Side-chain substitutions in an antibody Fv directed at a cyclic nucleotide-binding domain

The starting design is an antibody Fv modelled against a cyclic nucleotide-binding domain-containing protein from Pseudonocardiales, of which the sequence shown may be one domain. All structures and effects described here come from a structural model and, though plausible, have not been checked by experiment.

Target: MSSPPAPGLYCVFRRREVVIPAGDQLPYVDEDWADALVVVASGEVDLCCSRGGSRRFGPGSLLFFVGLGLVALRNPGLGPTVLVAHSRS

Starting design: VH: QVQLVQSGAEVKKPGSSVKVSCKASGDTSNIYTSSWVRQAPGQGLEWMGGINLLRGKPNYAPKFQDTVTITADKSTNTVYMEMRSLRSEDTAVYYCASYGYSNDDGDVVAPWGQGTLVTVSS VL: QSALTQPASVSGSPGQSITISCTGTSSDIGDDSEVSWYQQHPGKAPKLMIFDVSERPSGVSNRFSGSKSGNTASLTISGLQVEDEADYYCSSASGIRKIEVFGGGTKLTVL

Predicted starting complex, target first:
Amino acid sequence: MSSPPAPGLYCVFRRREVVIPAGDQLPYVDEDWADALVVVASGEVDLCCSRGGSRRFGPGSLLFFVGLGLVALRNPGLGPTVLVAHSRS
Amino acid sequence: QVQLVQSGAEVKKPGSSVKVSCKASGDTSNIYTSSWVRQAPGQGLEWMGGINLLRGKPNYAPKFQDTVTITADKSTNTVYMEMRSLRSEDTAVYYCASYGYSNDDGDVVAPWGQGTLVTVSS
Amino acid sequence: QSALTQPASVSGSPGQSITISCTGTSSDIGDDSEVSWYQQHPGKAPKLMIFDVSERPSGVSNRFSGSKSGNTASLTISGLQVEDEADYYCSSASGIRKIEVFGGGTKLTVL
């Protein structure tokens, strides 16, 4: 049996799923995704910026959304997109 | 494709207000922001502010923060710009412009309205 | 008032290449800002020619190209044609700062 780690060495993460139905989109604000590491678990997601371009990511993609100037997360596909967010809070 | 049609020309007295409309037609599902840009006679383009069409939240250039209100009506696909306390130097053509992406390949879609002349004279 | 500096005018002959500069601060042209170029013919609304420094929308000729170095963005028009005679504006926008600024504009004359 291993001993517990010393105080101050623990990482505590919350996990949540976000489902975007086919052809649908979510309005984006940084506050909803603060400190989140996001995995595209299934489907595709377009990261849509207020200016510049957009980018499409598929399953297995590892993403950090904050600070990119995003305005929407869009599901371009014919099935649901599932995003799994891992955050400290 | 997206087209923007603005309301007609206006003649105003100093101190009054004007409200210009900008109606979008076509496939607006991926149009995410709209901006207002003015151009005084013989002068360059000046950004006044914009609005996030999904959240309805406007942002303004500091010069216009106190005199301009930008709003959107999702049910009619129309964006409005109201400017108060008009002065003669506010005489300009006022453009609305939108920004978004095509659904097919994510190509940029950036239509402009035809412009609305606002003349402020005593 | 323009926060981005452009030359007032530039001229060239048909078939030549010309470059229009657009200079700002690091916050205007820096890493987190999107630089665009617009073409405006007399009496018409502006048309987007270049976005995100160097990208062309569909339907814009590959004679138009954009670049950035330091705090200066550049629009290059190769194979100049009479129809390219217009006013050209750069702009800088940031989704993070949620502001946009335009340059003062450059009148291109094709001789």

Numbering is sequential along each chain. Binder residues are marked VH or VL, and unmarked residues belong to the target. The Fv sits across several strands and their adjoining loops. CDR-H1 and CDR-H2 cover Q25, P27, V29, V71 and A72, while CDR-H3 lies along the stretch from C48 to S54. The light chain meets the same stretch at R51 and G52. Each mutant is made from, and compared with, the best design so far, called the working design.

1. The first mutant combines VH Y99F, Y101W and V108S in CDR-H3. VH Y99 lies against S50 and R51 and hydrogen-bonds to the G52 backbone. VH Y101 packs along C48, C49, G53 and S54 and bonds to the backbone there, while VH V108 only grazes G52. Predicted affinity falls sharply, and the model finds no reliable pose. Both tyrosine hydroxyls are gone, but the loss cannot be assigned to any one substitution.

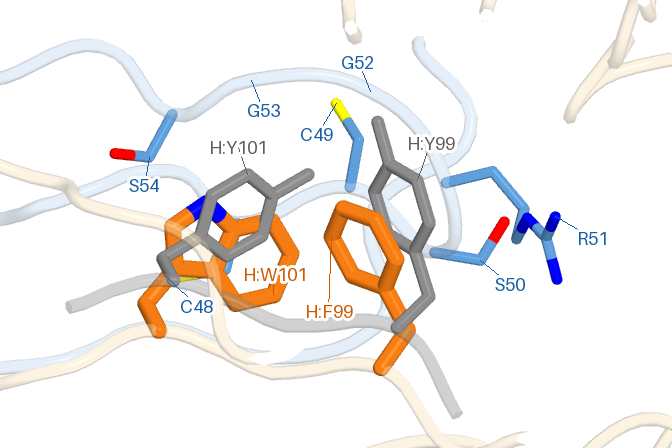
VH Y101W and Y99F beside target residues C48 to S54, with old side chains gray, new ones orange and the target blue. Only one of the repeated predictions is pictured each time, with dashes for its possible hydrogen bonds; a bond that most other predictions lack is treated as absent in the text.

2. VL A93M lengthens a small CDR-L3 side chain that rests against R51. Computed binding goes down, and the Fv is no longer placed with confidence. There may be too little room for methionine beside the arginine.

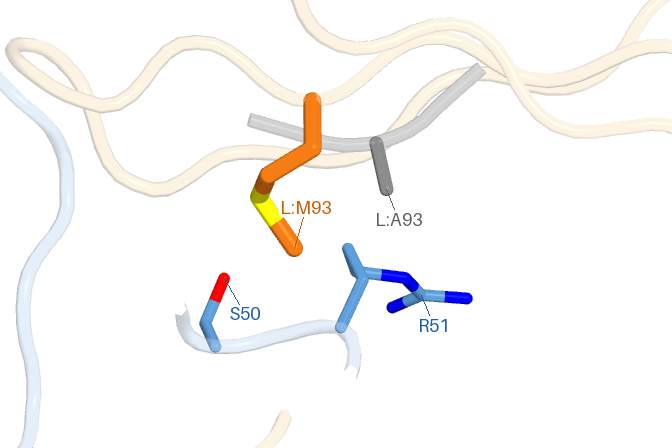
VL A93M with target S50 and R51.

3. VH Y99F is made alone, keeping the ring that meets S50 and R51 but removing the hydroxyl. This mutant is expected to be a much weaker binder and has no dependable pose. The hydroxyl seems important, perhaps through the bond to G52, and its removal would suffice to explain the first result.

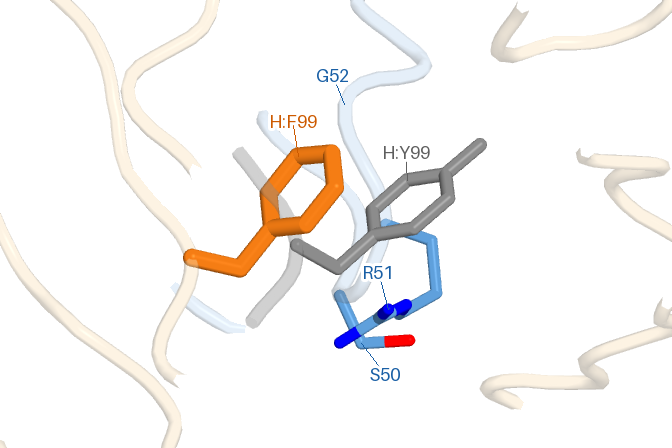
VH Y99F with target S50, R51 and G52.

4. VH Y99L puts a branched aliphatic side chain in place of the same tyrosine. It is predicted to impair binding severely, again leaving the pose uncertain. Hydrophobic bulk alone apparently cannot stand in for a ring with a polar tip.

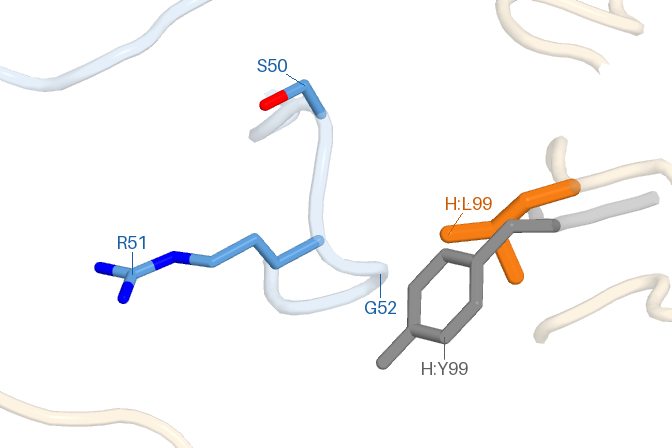
VH Y99L with target S50, R51 and G52.

5. VH Y99F is joined by VH S29P and VL E34Q. The serine makes a backbone hydrogen bond to Q25, and the glutamate lies against R51 and G52. Computed binding drops steeply, with no trustworthy pose. Since VH Y99F does this by itself, the other substitutions evidently fail to rescue it, and their own effects remain unknown.

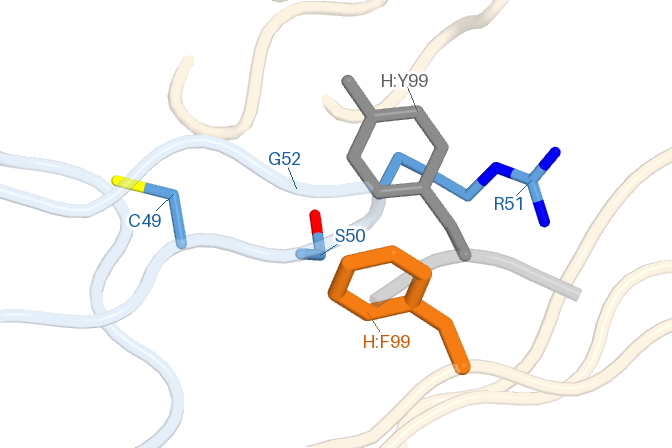
VH Y99F with target residues C49 to G52.

6. VH L54E introduces an acid in CDR-H2, where leucine touches P27 and A72. Predicted affinity rises, and the mutant becomes the working design. The pose shifts so that the glutamate lies against P27 and V29. VH Y32 trades C48 for P27, VH N30 moves its packing from R74 to Q25, and VH S35 gains a hydrogen bond to R51, while VH S29 loses its bond to Q25. The glutamate forms no salt bridge, so the benefit probably comes from the reseating of the Fv.

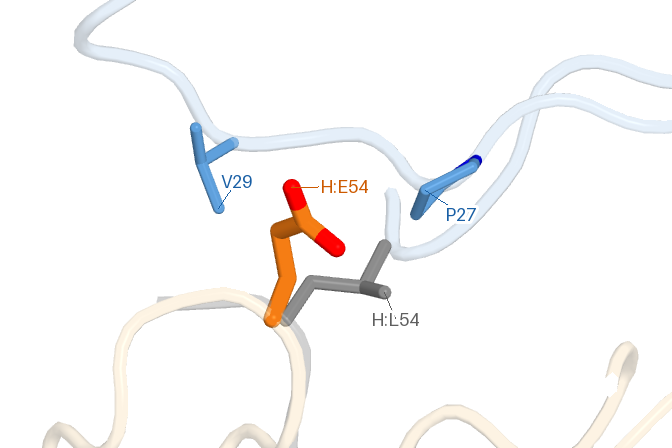
VH L54E with target P27 and V29, the old binder laid onto the new pose.

7. The reversion VH E54L is combined with VH R55Y and Y99E. In the shifted pose, VH E54 contacts P27 and V29, VH R55 touches V29 and forms a salt bridge with D32, and VH Y99 rests on R51. A far weaker binder is expected, and no pose is well supported. Undoing the earlier gain, removing the charge opposite D32 and replacing the tyrosine could each contribute.

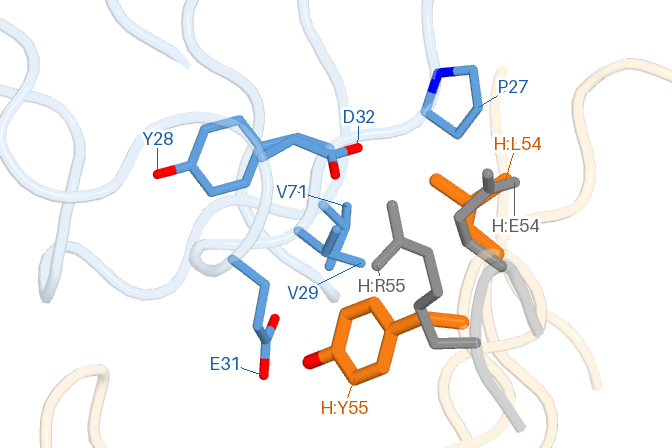
VH R55Y and E54L near target P27, Y28, V29, E31, D32 and V71, the mutant laid onto the earlier design's pose.

8. VH V108L extends the CDR-H3 residue that only just reaches G52. Computed binding goes up markedly, and the substitution is carried forward. The leucine packs against both R51 and G52, and VL E34 and VL D52 gain contact with G53 and G52, respectively. VH S102 gives up a backbone bond to Q25, and VL E34 loses its contacts with C49 and the S50 backbone. The longer side chain probably fills space that valine leaves open, since glycine lets a nonpolar group approach the main chain closely.

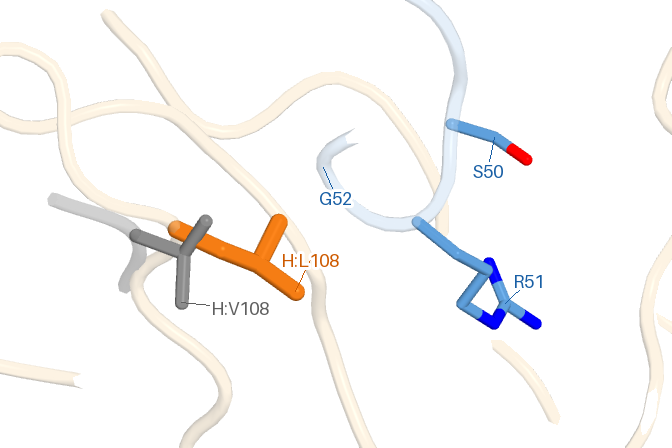
VH V108L with target S50, R51 and G52.

9. This mutant carries VL F51N, E55K and I99V. The framework phenylalanine lies against G52, whereas the other two residues have no steady contact with the target. The combination is predicted to improve binding and joins the working design. VL N51 hydrogen-bonds to the backbone of R51 and VL K55 to that of G52. VL V99 stays out of contact, and VL E34 loses its packing against G53. Polar partners for the exposed main chain are a plausible source of the gain, although no substitution is tested separately.

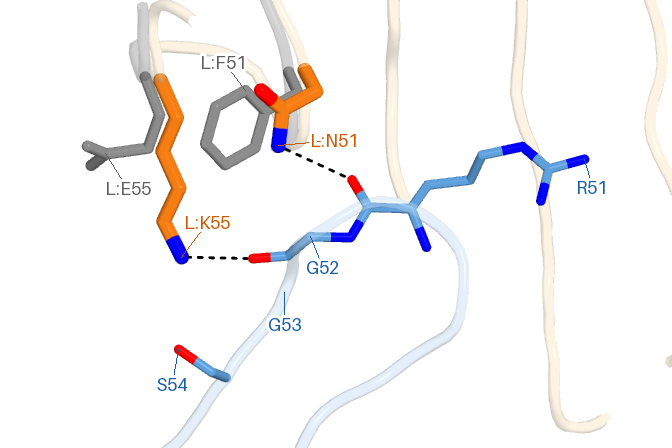
VL F51N and E55K with target residues R51 to S54.

10. VH Y101F removes the hydroxyl from a tyrosine that packs against C48, C49 and G52 and bonds to the backbone of C49, G52 and G53. Predicted affinity is essentially unchanged, and the tyrosine is retained. The phenylalanine loses those bonds but keeps a main-chain bond to Q25, stays against C48 and G52, and reaches V71 and A72. The new nonpolar contact may offset the lost polar ones.

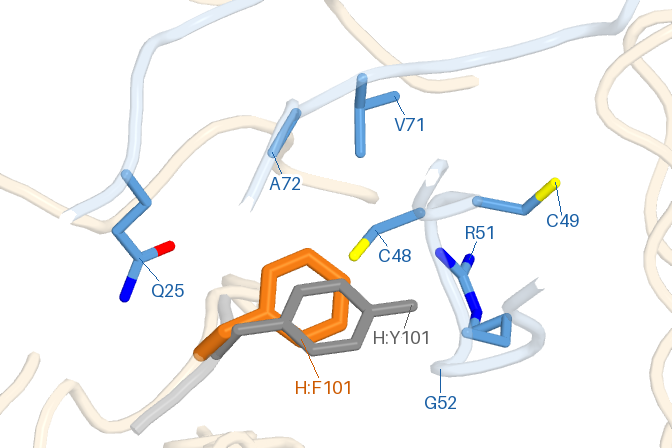
VH Y101F with target Q25, C48, C49, R51, G52, V71 and A72.

11. VL E100W replaces the CDR-L3 glutamate that forms a salt bridge with R51. Computed binding falls a long way, and the model cannot settle on a pose. Loss of the charge pair is a likely cause, though the bulk of tryptophan may also crowd the site.

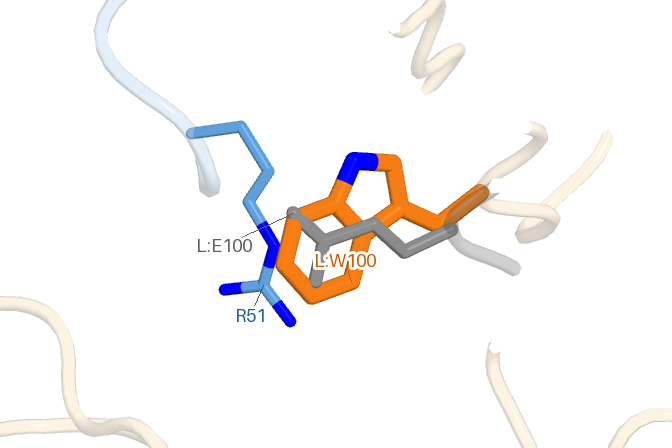
VL E100W with target R51.

12. VH S102Q enlarges a residue that only brushes Q25 and R74. The mutant is expected to bind about as well as the working design and is not adopted. The glutamine bonds to Q25 through its backbone, which suggests that the longer side chain adds little.

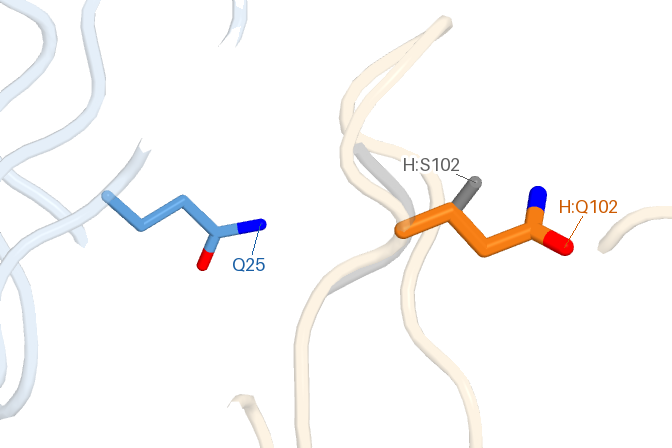
VH S102Q with target Q25.

13. VH D104H exchanges an aspartate in marginal contact with R74. Computed binding holds level, so the aspartate stays. The histidine makes no steady contact, and the position seems too peripheral for its charge to matter much.

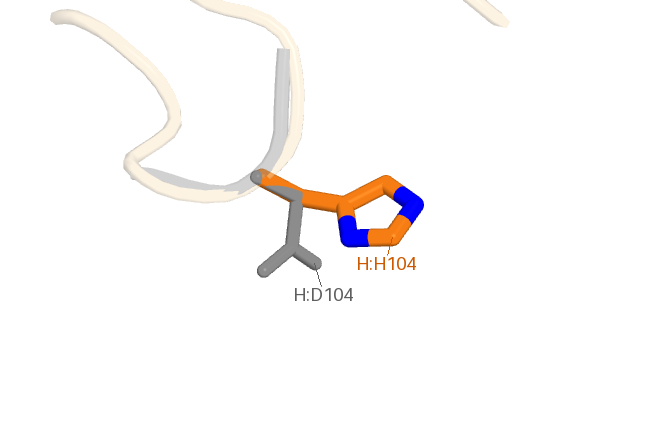
VH D104H, with no target residue close enough to be drawn.

14. VH Y99E, now alone, places an acid where the tyrosine rests on R51. Predicted affinity falls heavily. Yet the glutamate forms a salt bridge with R51 and hydrogen-bonds to S50 and the R51 backbone, and VL Y38 also gains a bond to R51. Against this, VH S35 loses its bond to R51, and VL E34 loses its bonds to the backbone of R51 and G52. Together with the phenylalanine and leucine results, this suggests that the ring and hydroxyl jointly organize the site in a way that an extra charge pair cannot.

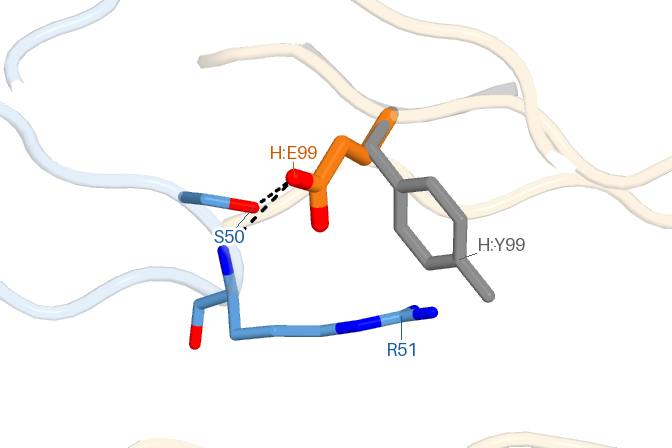
VH Y99E with target S50 and R51.

15. VH N103D charges an asparagine that hydrogen-bonds to Q25 and makes a backbone bond with R74. Little change in binding is predicted, and the asparagine is kept. The aspartate preserves the bond to Q25 but loses that to R74 and lies near the like charge of D24, apparently at no appreciable net cost.

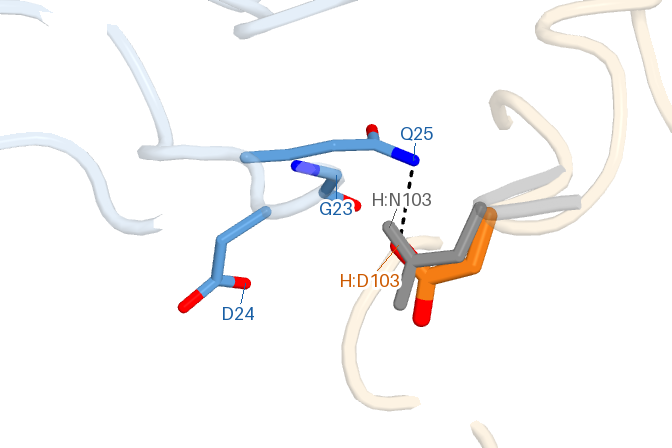
VH N103D with target G23, D24 and Q25.

The best design is that of mutant 9, which carries VH L54E and V108L with VL F51N, E55K and I99V. Its interface is modelled with confidence, and it is expected to be a much stronger binder than the starting design.

Final design: VH: QVQLVQSGAEVKKPGSSVKVSCKASGDTSNIYTSSWVRQAPGQGLEWMGGINLERGKPNYAPKFQDTVTITADKSTNTVYMEMRSLRSEDTAVYYCASYGYSNDDGDLVAPWGQGTLVTVSS VL: QSALTQPASVSGSPGQSITISCTGTSSDIGDDSEVSWYQQHPGKAPKLMINDVSKRPSGVSNRFSGSKSGNTASLTISGLQVEDEADYYCSSASGIRKVEVFGGGTKLTVL

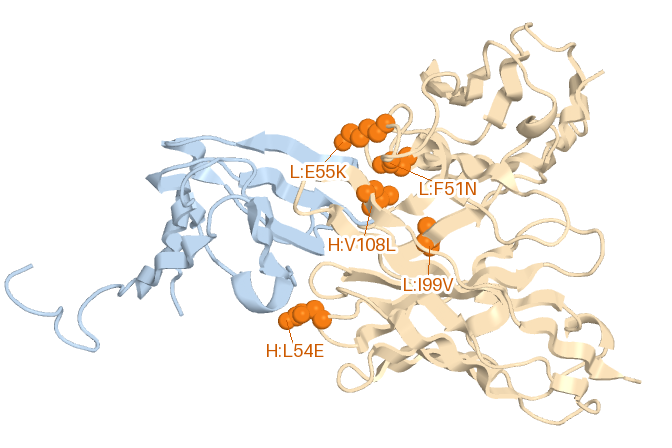
The whole final complex, with the target pale blue, the binder pale orange and side chains that differ from the start as orange spheres.

The predictions favor a binder that closely surrounds R51 and the glycines after it. Tyrosine at VH 99 and leucine at VH 108 supply the packing, glutamate at VL 100 pairs with the charge, and VH S35 adds a hydrogen bond. The exposed target backbone appears to suit polar partners such as VL E34, N51 and K55, the last two supported only as part of a combination. At the other side of the site, glutamate is preferred to leucine at VH 54, in a pose where VH Y32 covers P27, V71 and A72 and VH R55 pairs with D32. Either tyrosine or phenylalanine serves at VH 101, and VH 102 to 104 tolerate the substitutions tried without gaining from them. The predictions argue against replacing VH Y99, even with an acid that pairs with R51, and against large side chains at VL 93 or in place of the VL 100 glutamate.